# Tuning an antibody against an ATP synthase protein

The target was the ATP synthase F1 complex delta/epsilon subunit N-terminal domain-containing protein from Methylacidiphilum, possibly a single domain of it.

Target sequence: MATFELNLIDATKQLSRKDVTLFHGSDHSGQFGIMARHESFMTSLLLGLYWFYVLNDPDPNYLALAGGILYFKKNVLWVVTPHFFVDKDMKRISVNLEQELKKEEQERKEMKQRAKNLEKEMLKRMWEIQKKIPKS

Starting antibody Fv (H: heavy, L: light, each numbered sequentially): VH: QVQLQQSGPELVRPGVSVKISCKGSGYTFTDYYYHWVKQSHAKSLEWIGVFLVYTGHRNYNQKFKGRATMTVDKSSSTAYMELARLTSEDSAIYYCARQPVDQIRGYQMDYWGQGTSVTVSS VL: DIVLTQSPASLAVSLGQRATISCRASESILLGGFSVYNWFQQKPGQPPKLLISAASNRASGVPARFIGSGSGTDFSLNIHPVEEDDTAMYFCQQHFAFSVTFGGGTKLEIK

Here is the predicted structure of the unmutated complex.
């Protein structure tokens, strides 16, 4: 069975495996699988659940990713992400995924509020300019 | 041409086992997941489990765990599902379906077998 | 465990009208948010056939009048205009990693 190298990199750590047989992921165009000697492939990854298999182990290794970039070339798979968790236990991975979802929702809410505050300031300034225009 | 050919109808008594085959042709057999699905007389579909031939990974619906056994024979490109301790509630049509491993666009059961009718009568 | 609630159980529609079939996943935050939802068509005497993958992507050979939509836990299949050949059972399916769940099915008949 042919293998490829997997390199997972986040802000604080790296995990490398040379005995990977299959990697499953998803992006905006759908789900995909990568086997050894796959064509060159690059995509952006969604926050979510991923998994990979290693030689002589029928059970998957689960991977929680907080998004990132995937790049496969010359039989090496690179995954660069803000944060990753790897575990054989689906329950522990599910907890990590839920925590990452909550963080993303809070960040989106904060960014949305900042955009609304900026809009209010712009409208206020436009109103102040209009008040200075003579009516006669 | 891609085909999934299942074994013929089974008429069995309660308490025995049945083993259904699903032969794949026209493609590389080991590059797929193989699912088994039960369809009752009420037309509802119930997933039994999946076997990834490439790695040997198996996952069963908890309802069938301990009664259903999925195996493969790579040399004959055939998947098997054996269901033990049959009751009248197991009378149904059983399907196999494949799902690509190396697929850029989604997991999907793209080809299904013709179905195998199992009748459990006393 | 995810439960898929599909409605209606049966639907009778005149030729050329719109048929709408709904599918709702139970609120399992851990699993439902990372699932893929598919639709299958099963004509009488035939095995199921993939119709829509990943909520909205039509499978090869599926006419444009079949439109899948939805996100989160609420999904729908719209058929417009309905044709005679559309008489079938329709199933939604949730796929998460190695686990699969089907909805209860909807029988579509032409009046």
């Amino acid at each position: 069975m042919a293998t490829f190298e997997l390199n997972l990199i986040d802000a604080t750590k790296q995990l490398s495996r040379k005995d990977v047989t299959l990697f499953h992921g998803s992006d905006h165009s759908g789900q995909f699988g990568i086997m050894a000697r796959h064509e060159s492939f690059m995509t952006s990854l969604l926050l979510g659940l991923y998994w990979f298999y290693v030689l002589n182990d029928p059970d998957p290794n689960y991977l929680a990713l907080a998004g990132g970039i995937l790049y496969f070339k010359k039989n090496v798979l690179w995954v660069v992400t803000p944060h990753f968790f790897v575990d054989k236990d689906m329950k522990r991975i599910s907890v990590n995924l839920e925590q990452e979802l909550k963080k993303e929702e809070q960040e989106r809410k904060e960014m949305k509020q900042r955009a609304k505050n900026l809009e209010k300031e712009m409208l206020k300034r436009m109103w102040e300019i209009q008040k200075k225009i003579p009516k006669s | 041409q891609v085909q999934l050919q299942q074994s013929g109808p089974e008429l069995v008594r309660p308490g025995v086992s049945v083993k259904i085959s699903c032969k794949g042709s026209g493609y590389t057999f080991t590059d797929y997941y193989y699912h088994w699905v039960k369809q009752s007389h009420a037309k509802s579909l119930e997933w039994i489990g999946v076997f990834l031939v490439y790695t040997g990974h198996r996952n069963y619906n908890q309802k069938f765990k301990g009664r259903a056994t999925m195996t493969v024979d790579k040399s004959s490109s055939t998947a098997y599902m054996e269901l033990a301790r049959l009751t009248s509630e197991d009378s149904a049509i059983y399907y196999c379906a494949r799902q690509p491993v190396d697929q850029i666009r989604g997991y999907q059961m793209d080809y299904w077998g013709q179905g195998t009718s199992v009748t459990v009568s006393s | 465990d995810i439960v898929l609630t599909q409605s209606p159980a049966s639907l009778a529609v005149s030729l050329g009208q719109r048929a709408t079939i709904s599918c709702r996943a139970s609120e399992s935050i851990l699993l439902g948010g990372f699932s893929v939802y598919n639709w299958f068509q099963q004509k009488p005497g035939q095995p199921p056939k993939l119709l829509i993958s990943a909520a909205s992507n039509r499978a090869s050979g599926v006419p444009a009048r079949f439109i899948g939509s939805g996100s989160g836990t609420d999904f729908s299949l719209n058929i417009h205009p309905v044709e005679e050949d559309d008489t079938a059972m329709y199933f939604c399916q949730q796929h998460f990693a190695f686990s699969v769940t089907f909805g209860g099915g909807t029988k579509l008949e032409i009046k």

All structures and binding effects described here were predicted by computation, not measured.

## Variant 1

H:His57Trp + H:Asp102Asn + L:Leu30Met + L:Phe98Val would probably have compromised binding relative to the starting design, the first baseline. Originally, H:His57 hydrogen-bonded to target Tyr53, H:Asp102 hydrogen-bonded to His38, and L:Leu30 touched Ser94. L:Phe98 lay against target Trp51, Tyr53, Pro60 and Tyr62. Valine may have been too small for that aromatic patch, but the variant could not be placed reliably, so the cause remained uncertain.

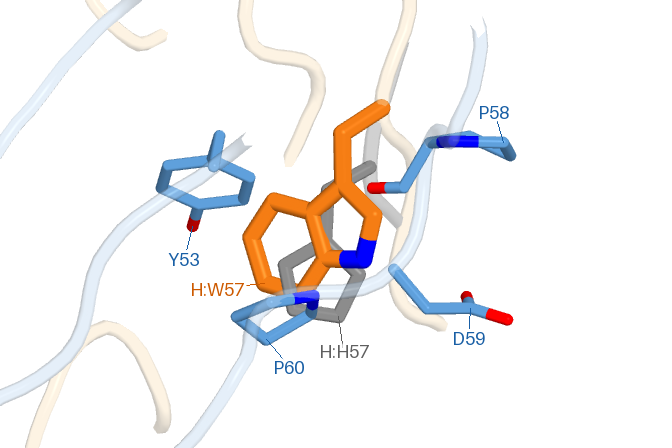
H:His57Trp near target Tyr53 and Pro60, with the old side chain gray, the new one orange and target residues blue. In every panel, a dashed line is a polar contact in that particular model; the description keeps to bonds found in a majority of the models.

## Variant 2

With H:Tyr54Leu + L:Ala97Val, predicted affinity seemed about the same as the baseline's. In CDR-H2, leucine kept contact with target Met1 and Leu22 but lost Met35 and Thr21, including a hydrogen bond. In CDR-L3, valine added target Leu49 to the existing Trp51 contact. Loss and gain may have cancelled, and neither mutation was kept.

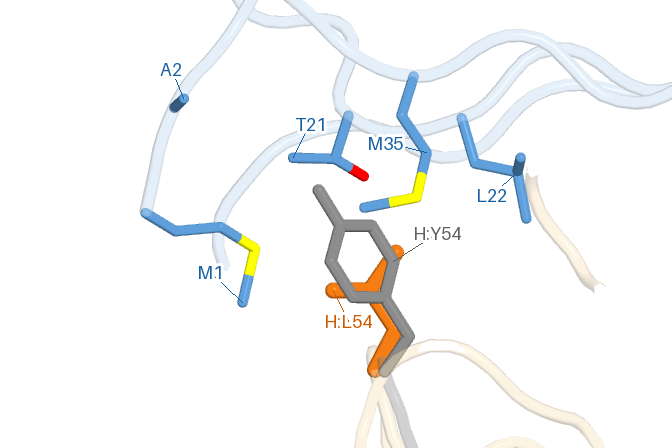
H:Tyr54Leu beside target Met1, Thr21, Leu22 and Met35.

## Variant 3

The computed affinity of H:Asp31Glu + H:Ile104Arg came out ahead, making this the new baseline. The longer glutamate in CDR-H1 rested on target Met35, which aspartate had only grazed. In CDR-H3, arginine preserved isoleucine's contact with target Phe41 and added a hydrogen bond to His38. Its greasy stem and polar tip plausibly suited this mixed surface, although the light chain lost some packing.

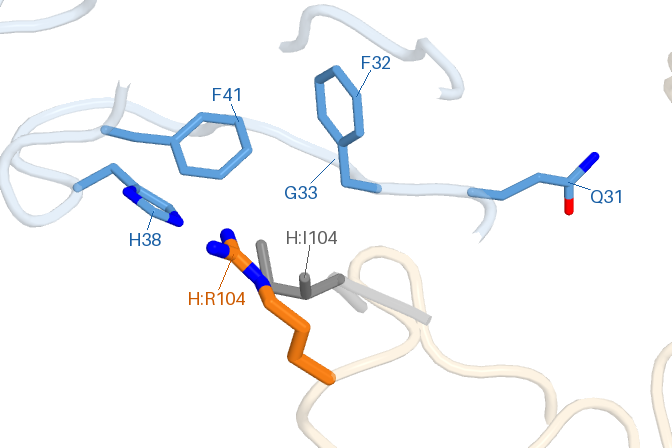
H:Ile104Arg beside target Phe32, His38 and Phe41.

## Variant 4

H:Tyr33Arg + H:Thr55Met + L:Leu31Phe + L:Phe98Trp produced much weaker predicted binding and was dropped. H:Thr55 and L:Phe98 had both touched target Tyr53, while H:Tyr33 skimmed the same region and L:Leu31 brushed the helical Leu97. Larger side chains might have crowded the interface, but no dependable pose emerged to show this.

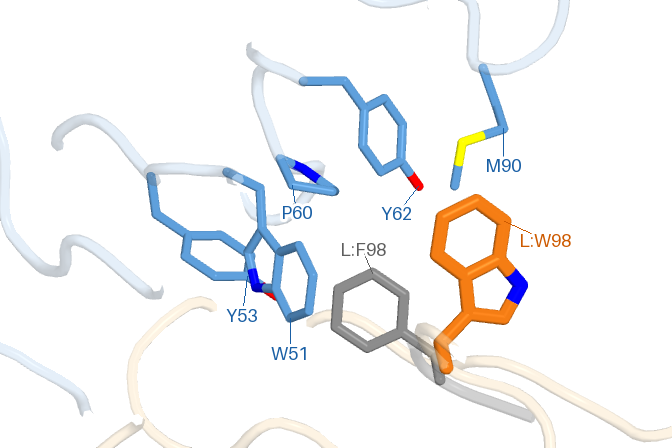
L:Phe98Trp near target Trp51, Tyr53 and Tyr62, with the variant laid onto the earlier design's pose.

## Variant 5

Adding H:Thr55Ser + H:Arg105Lys was expected to make binding far weaker, so the baseline stood. Serine removed a methyl group from a residue that had leaned on target Tyr53, while H:Arg105 had no stable target contact. The variant's placement was uncertain, and the old contacts did not explain so large a loss from such conservative changes.

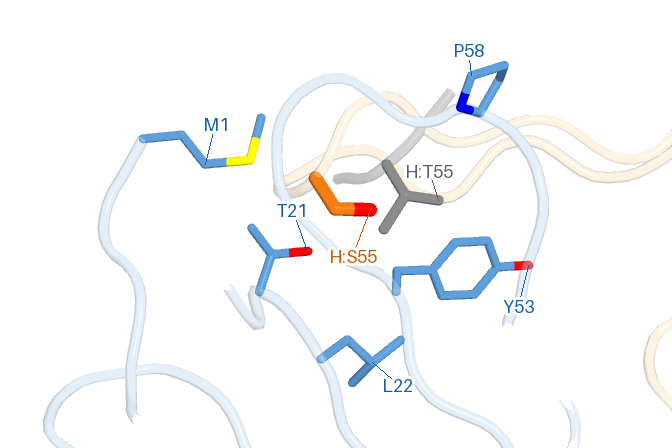
H:Thr55Ser near target Tyr53 and Pro58.

## Variant 6

Modelled binding by H:His57Phe + H:Gln103Gly + L:Ala97Pro + L:Phe98His surpassed the baseline's, and all four mutations were carried forward. L:His98 stayed in the aromatic patch and added hydrogen bonds to target Trp51, Tyr53 and Tyr62, whose rings carry polar groups that phenylalanine could not engage this way. H:Gly103 formed a backbone hydrogen bond with target Gly33. H:Phe57 gave up its hydrogen bond to Tyr53 but kept its packing, and L:Pro97 still touched Trp51. Nearby, H:Tyr33 and H:Thr55 gained hydrogen bonds to target Tyr53 and the Pro58 backbone, respectively. The richer polar network probably helped, though no single mutation could be credited.

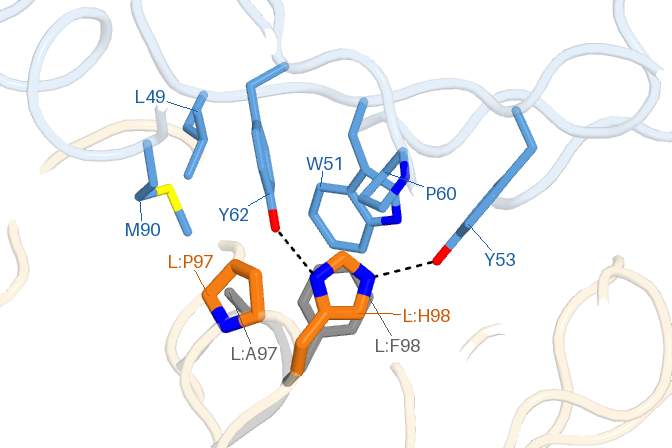
L:Phe98His + L:Ala97Pro beside target Leu49, Trp51, Tyr53 and Tyr62.

## Variant 7

H:Arg104Ile + L:Phe96Thr would probably have impaired binding, and the baseline was retained. By now H:Arg104 formed a salt bridge with target Asp27. Isoleucine kept the Phe41 contact but could not pair with the charge, and the neighboring backbone bond to target Gly33 also vanished. Threonine in CDR-L3 lost phenylalanine's contact with target Met90. Either mutation could have been responsible.

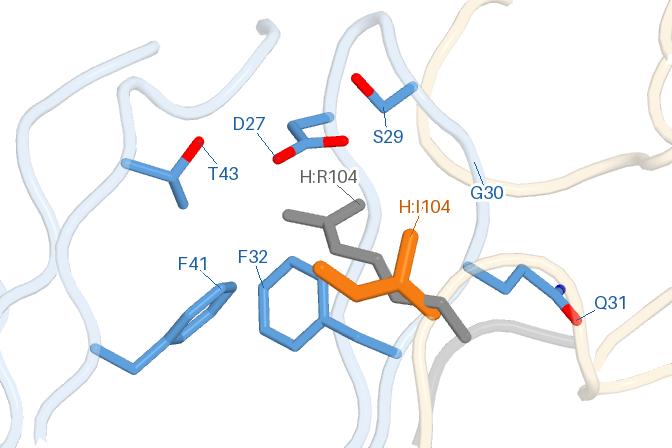
H:Arg104Ile near target Asp27, Phe32 and Phe41.

## Variant 8

H:Phe57Trp + H:Gly103Phe + H:Arg104Thr + L:Phe34Met seemingly had far lower predicted affinity and was set aside. Tryptophan covered more of the target's Pro58–Pro60 loop, but CDR-H3 lost both the Gly33 backbone bond and the Asp27 salt bridge. L:Met34 gained a backbone hydrogen bond to target Gln31 while surrendering contact with Gly25, Tyr50 and Trp51. With hydrogen bonds to target Tyr53 also gone, the new contacts apparently could not compensate.

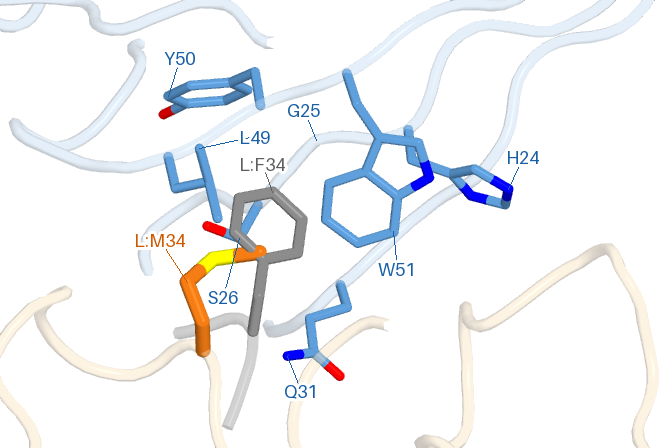
L:Phe34Met near target Gln31, Leu49, Tyr50 and Trp51.

## Variant 9

The predicted affinity of H:Asp102Gly + L:Gly33Tyr + L:Phe34Thr + L:Val36Tyr came out ahead, and this variant became the baseline. In CDR-L1, glycine had offered only a backbone bond to target Gln31. L:Tyr33 instead lay against target Leu46, Leu47 and Leu101, bonded to the Leu47 backbone, and hydrogen-bonded to Glu104 and Arg108 on the helix. A ring tipped with a hydroxyl seemed well matched to leucines bordered by charges.

L:Thr34 traded phenylalanine's packing for contact with target Gln31 and a hydrogen bond to Ser26, and L:Leu31 gained a backbone bond to Leu49. H:Gly102 and L:Tyr36 made only glancing contact, which suggested that the gain came mainly from around L:Tyr33.

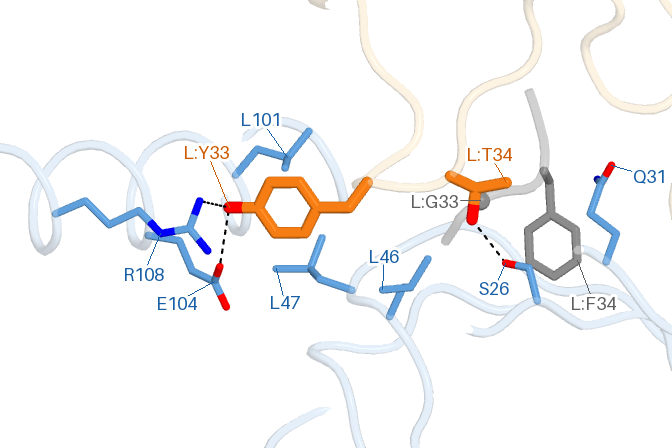
L:Phe34Thr + L:Gly33Tyr near target Ser26, Leu47, Glu104 and Arg108, with the old binder laid onto the new pose.

## Variant 10

H:Phe57Tyr + H:Gly103Gln + H:Arg104Ile + L:Tyr33Gly gave weaker computed binding and was not adopted. H:Tyr57 lost contact with target Asp59, while H:Gln103 kept the Gly33 backbone bond. H:Arg105 took over the salt bridge to target Asp27, but nothing replaced L:Tyr33, and neighboring CDR-L1 hydrogen bonds disappeared too. That loop was the likeliest source of the loss.

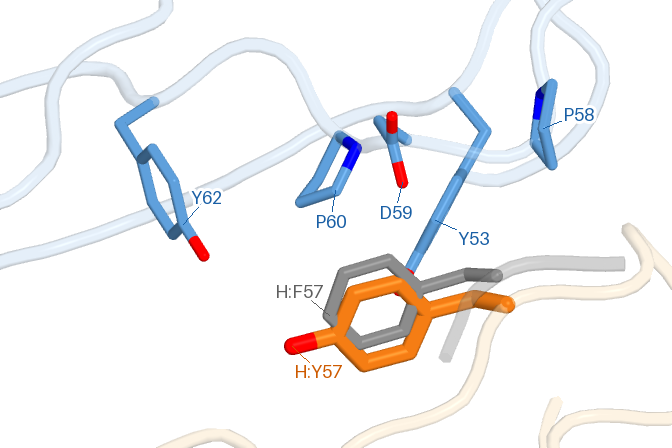
H:Phe57Tyr beside target Tyr53, Asp59 and Pro60.

## Variant 11

Introducing H:Gly103Leu + H:Arg104Thr + L:Gly32Phe + L:Tyr33Arg was expected to weaken binding, leaving the baseline unchanged. H:Leu103 added packing on target Phe32 and His38, and L:Phe32 reached Leu101. However, H:Thr104 lost Phe41 and left Asp27 to H:Arg105, while L:Arg33 touched only Leu46. A long, charged side chain appeared to be a poor substitute for tyrosine there.

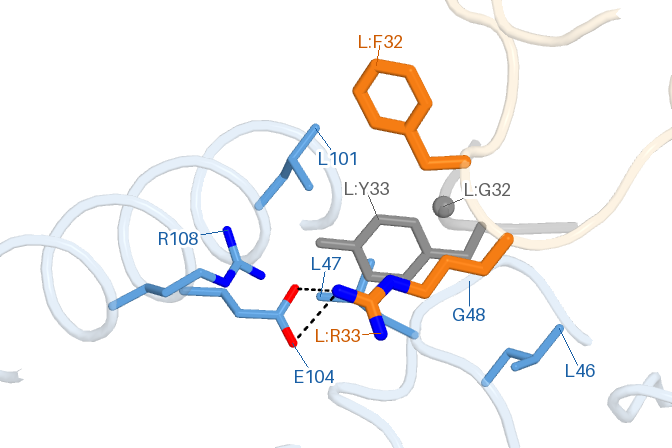
L:Tyr33Arg + L:Gly32Phe near target Leu46, Leu101, Glu104 and Arg108.

## Variant 12

Predicted binding by H:Gly103Pro + H:Tyr107His + L:Leu30Gly + L:Pro97Phe trailed far behind the baseline's, and it was discarded. Proline, which lacks a backbone NH, lost the bond to target Gly33, although H:Gly102 formed one instead. H:Arg104 came away from Asp27 and Phe41, perhaps because the loop changed shape. H:His107 exchanged target Trp51 for Phe32, L:Gly30 lost firm contact with Leu101, and L:Phe97 reached no new partners despite its size.

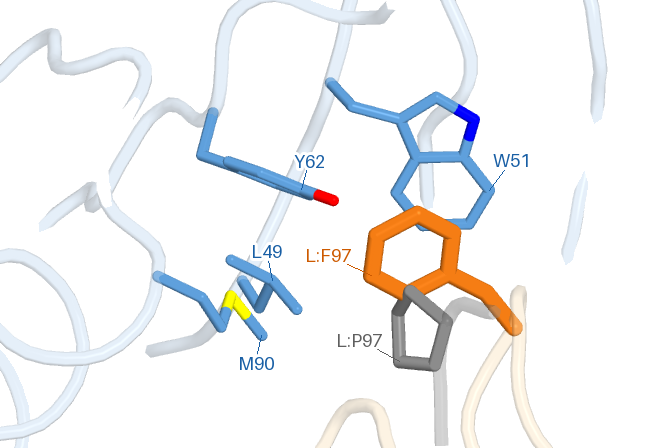
L:Pro97Phe beside target Leu49, Trp51, Tyr62 and Met90.

## Variant 13

H:Arg104Ile + H:Tyr107Thr + L:Leu31Tyr + L:Tyr33Gly would probably have compromised binding, so the baseline remained. L:Tyr31 reached target Leu47 and Gly48 but lost the Leu49 backbone bond, and L:Gly33 had no lasting contact. H:Thr107 gained a bond to the target's Gln31 backbone while leaving Trp51, and H:Ile104 again forfeited the salt bridge. A tyrosine elsewhere in CDR-L1 apparently did not offset these losses.

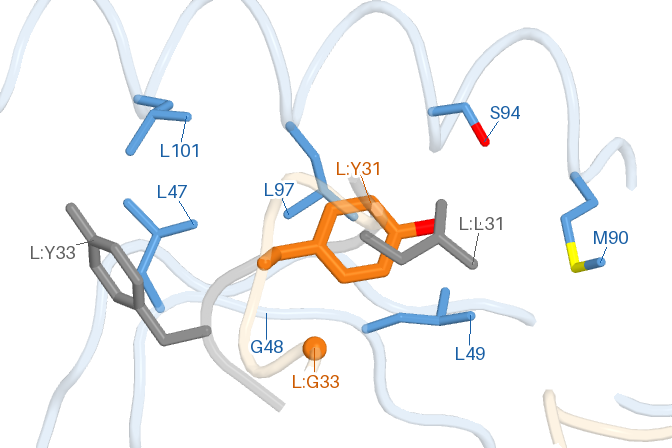
L:Leu31Tyr + L:Tyr33Gly near target Leu47, Leu49, Leu97 and Leu101.

## Variant 14

With H:Tyr33Lys + L:Pro97Leu, modelled affinity seemed lower, and neither mutation was retained. Leucine extended its packing to target Tyr62 and Met90. Lysine, however, made none of tyrosine's hydrogen bonds to target His24, Trp51 and Tyr53, and L:His98 also lost its bond to Tyr53. Damage to this polar network probably outweighed the added hydrophobic contact.

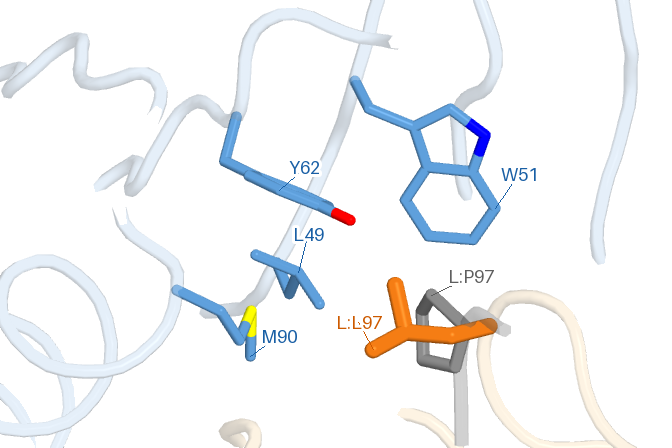
L:Pro97Leu beside target Leu49, Trp51, Tyr62 and Met90.

## What the predictions favored

The best design was variant 9, which included the mutations of variants 3 and 6. It had a confidently modelled interface and was predicted to bind far better than the start.

Final sequence: VH: QVQLQQSGPELVRPGVSVKISCKGSGYTFTEYYYHWVKQSHAKSLEWIGVFLVYTGFRNYNQKFKGRATMTVDKSSSTAYMELARLTSEDSAIYYCARQPVGGRRGYQMDYWGQGTSVTVSS VL: DIVLTQSPASLAVSLGQRATISCRASESILLGYTSYYNWFQQKPGQPPKLLISAASNRASGVPARFIGSGSGTDFSLNIHPVEEDDTAMYFCQQHFPHSVTFGGGTKLEIK

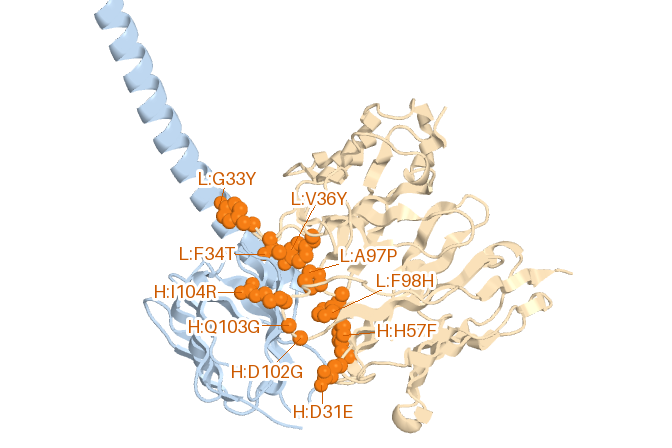
The final complex, with the target pale blue, the binder pale orange and side chains that differ from the start as orange spheres.

Because mutations always came in groups, the preferences at individual positions were inferences. On the target's aromatic strands, around Trp51, Tyr53 and Tyr62, the predictions favored rings that also form hydrogen bonds, namely H:Tyr33 and L:His98. These were supported by H:Thr55, H:Phe57 and a compact L:Pro97. Between the target's Leu46–Leu47 loop and its helix, they favored L:Tyr33, flanked by hydrophobic L:Leu30 and L:Leu31 and small, polar L:Thr34. In CDR-H3, they favored H:Arg104 spanning target Asp27 and Phe41, with H:Gly103 bonding to the Gly33 backbone.

The predictions disfavored variants that shortened H:Arg104, removed L:Tyr33, put a positive charge at H:33, altered H:Thr55, or placed proline or phenylalanine at H:103. Extra hydrophobic bulk did not appear to repay the loss of well-placed polar contacts.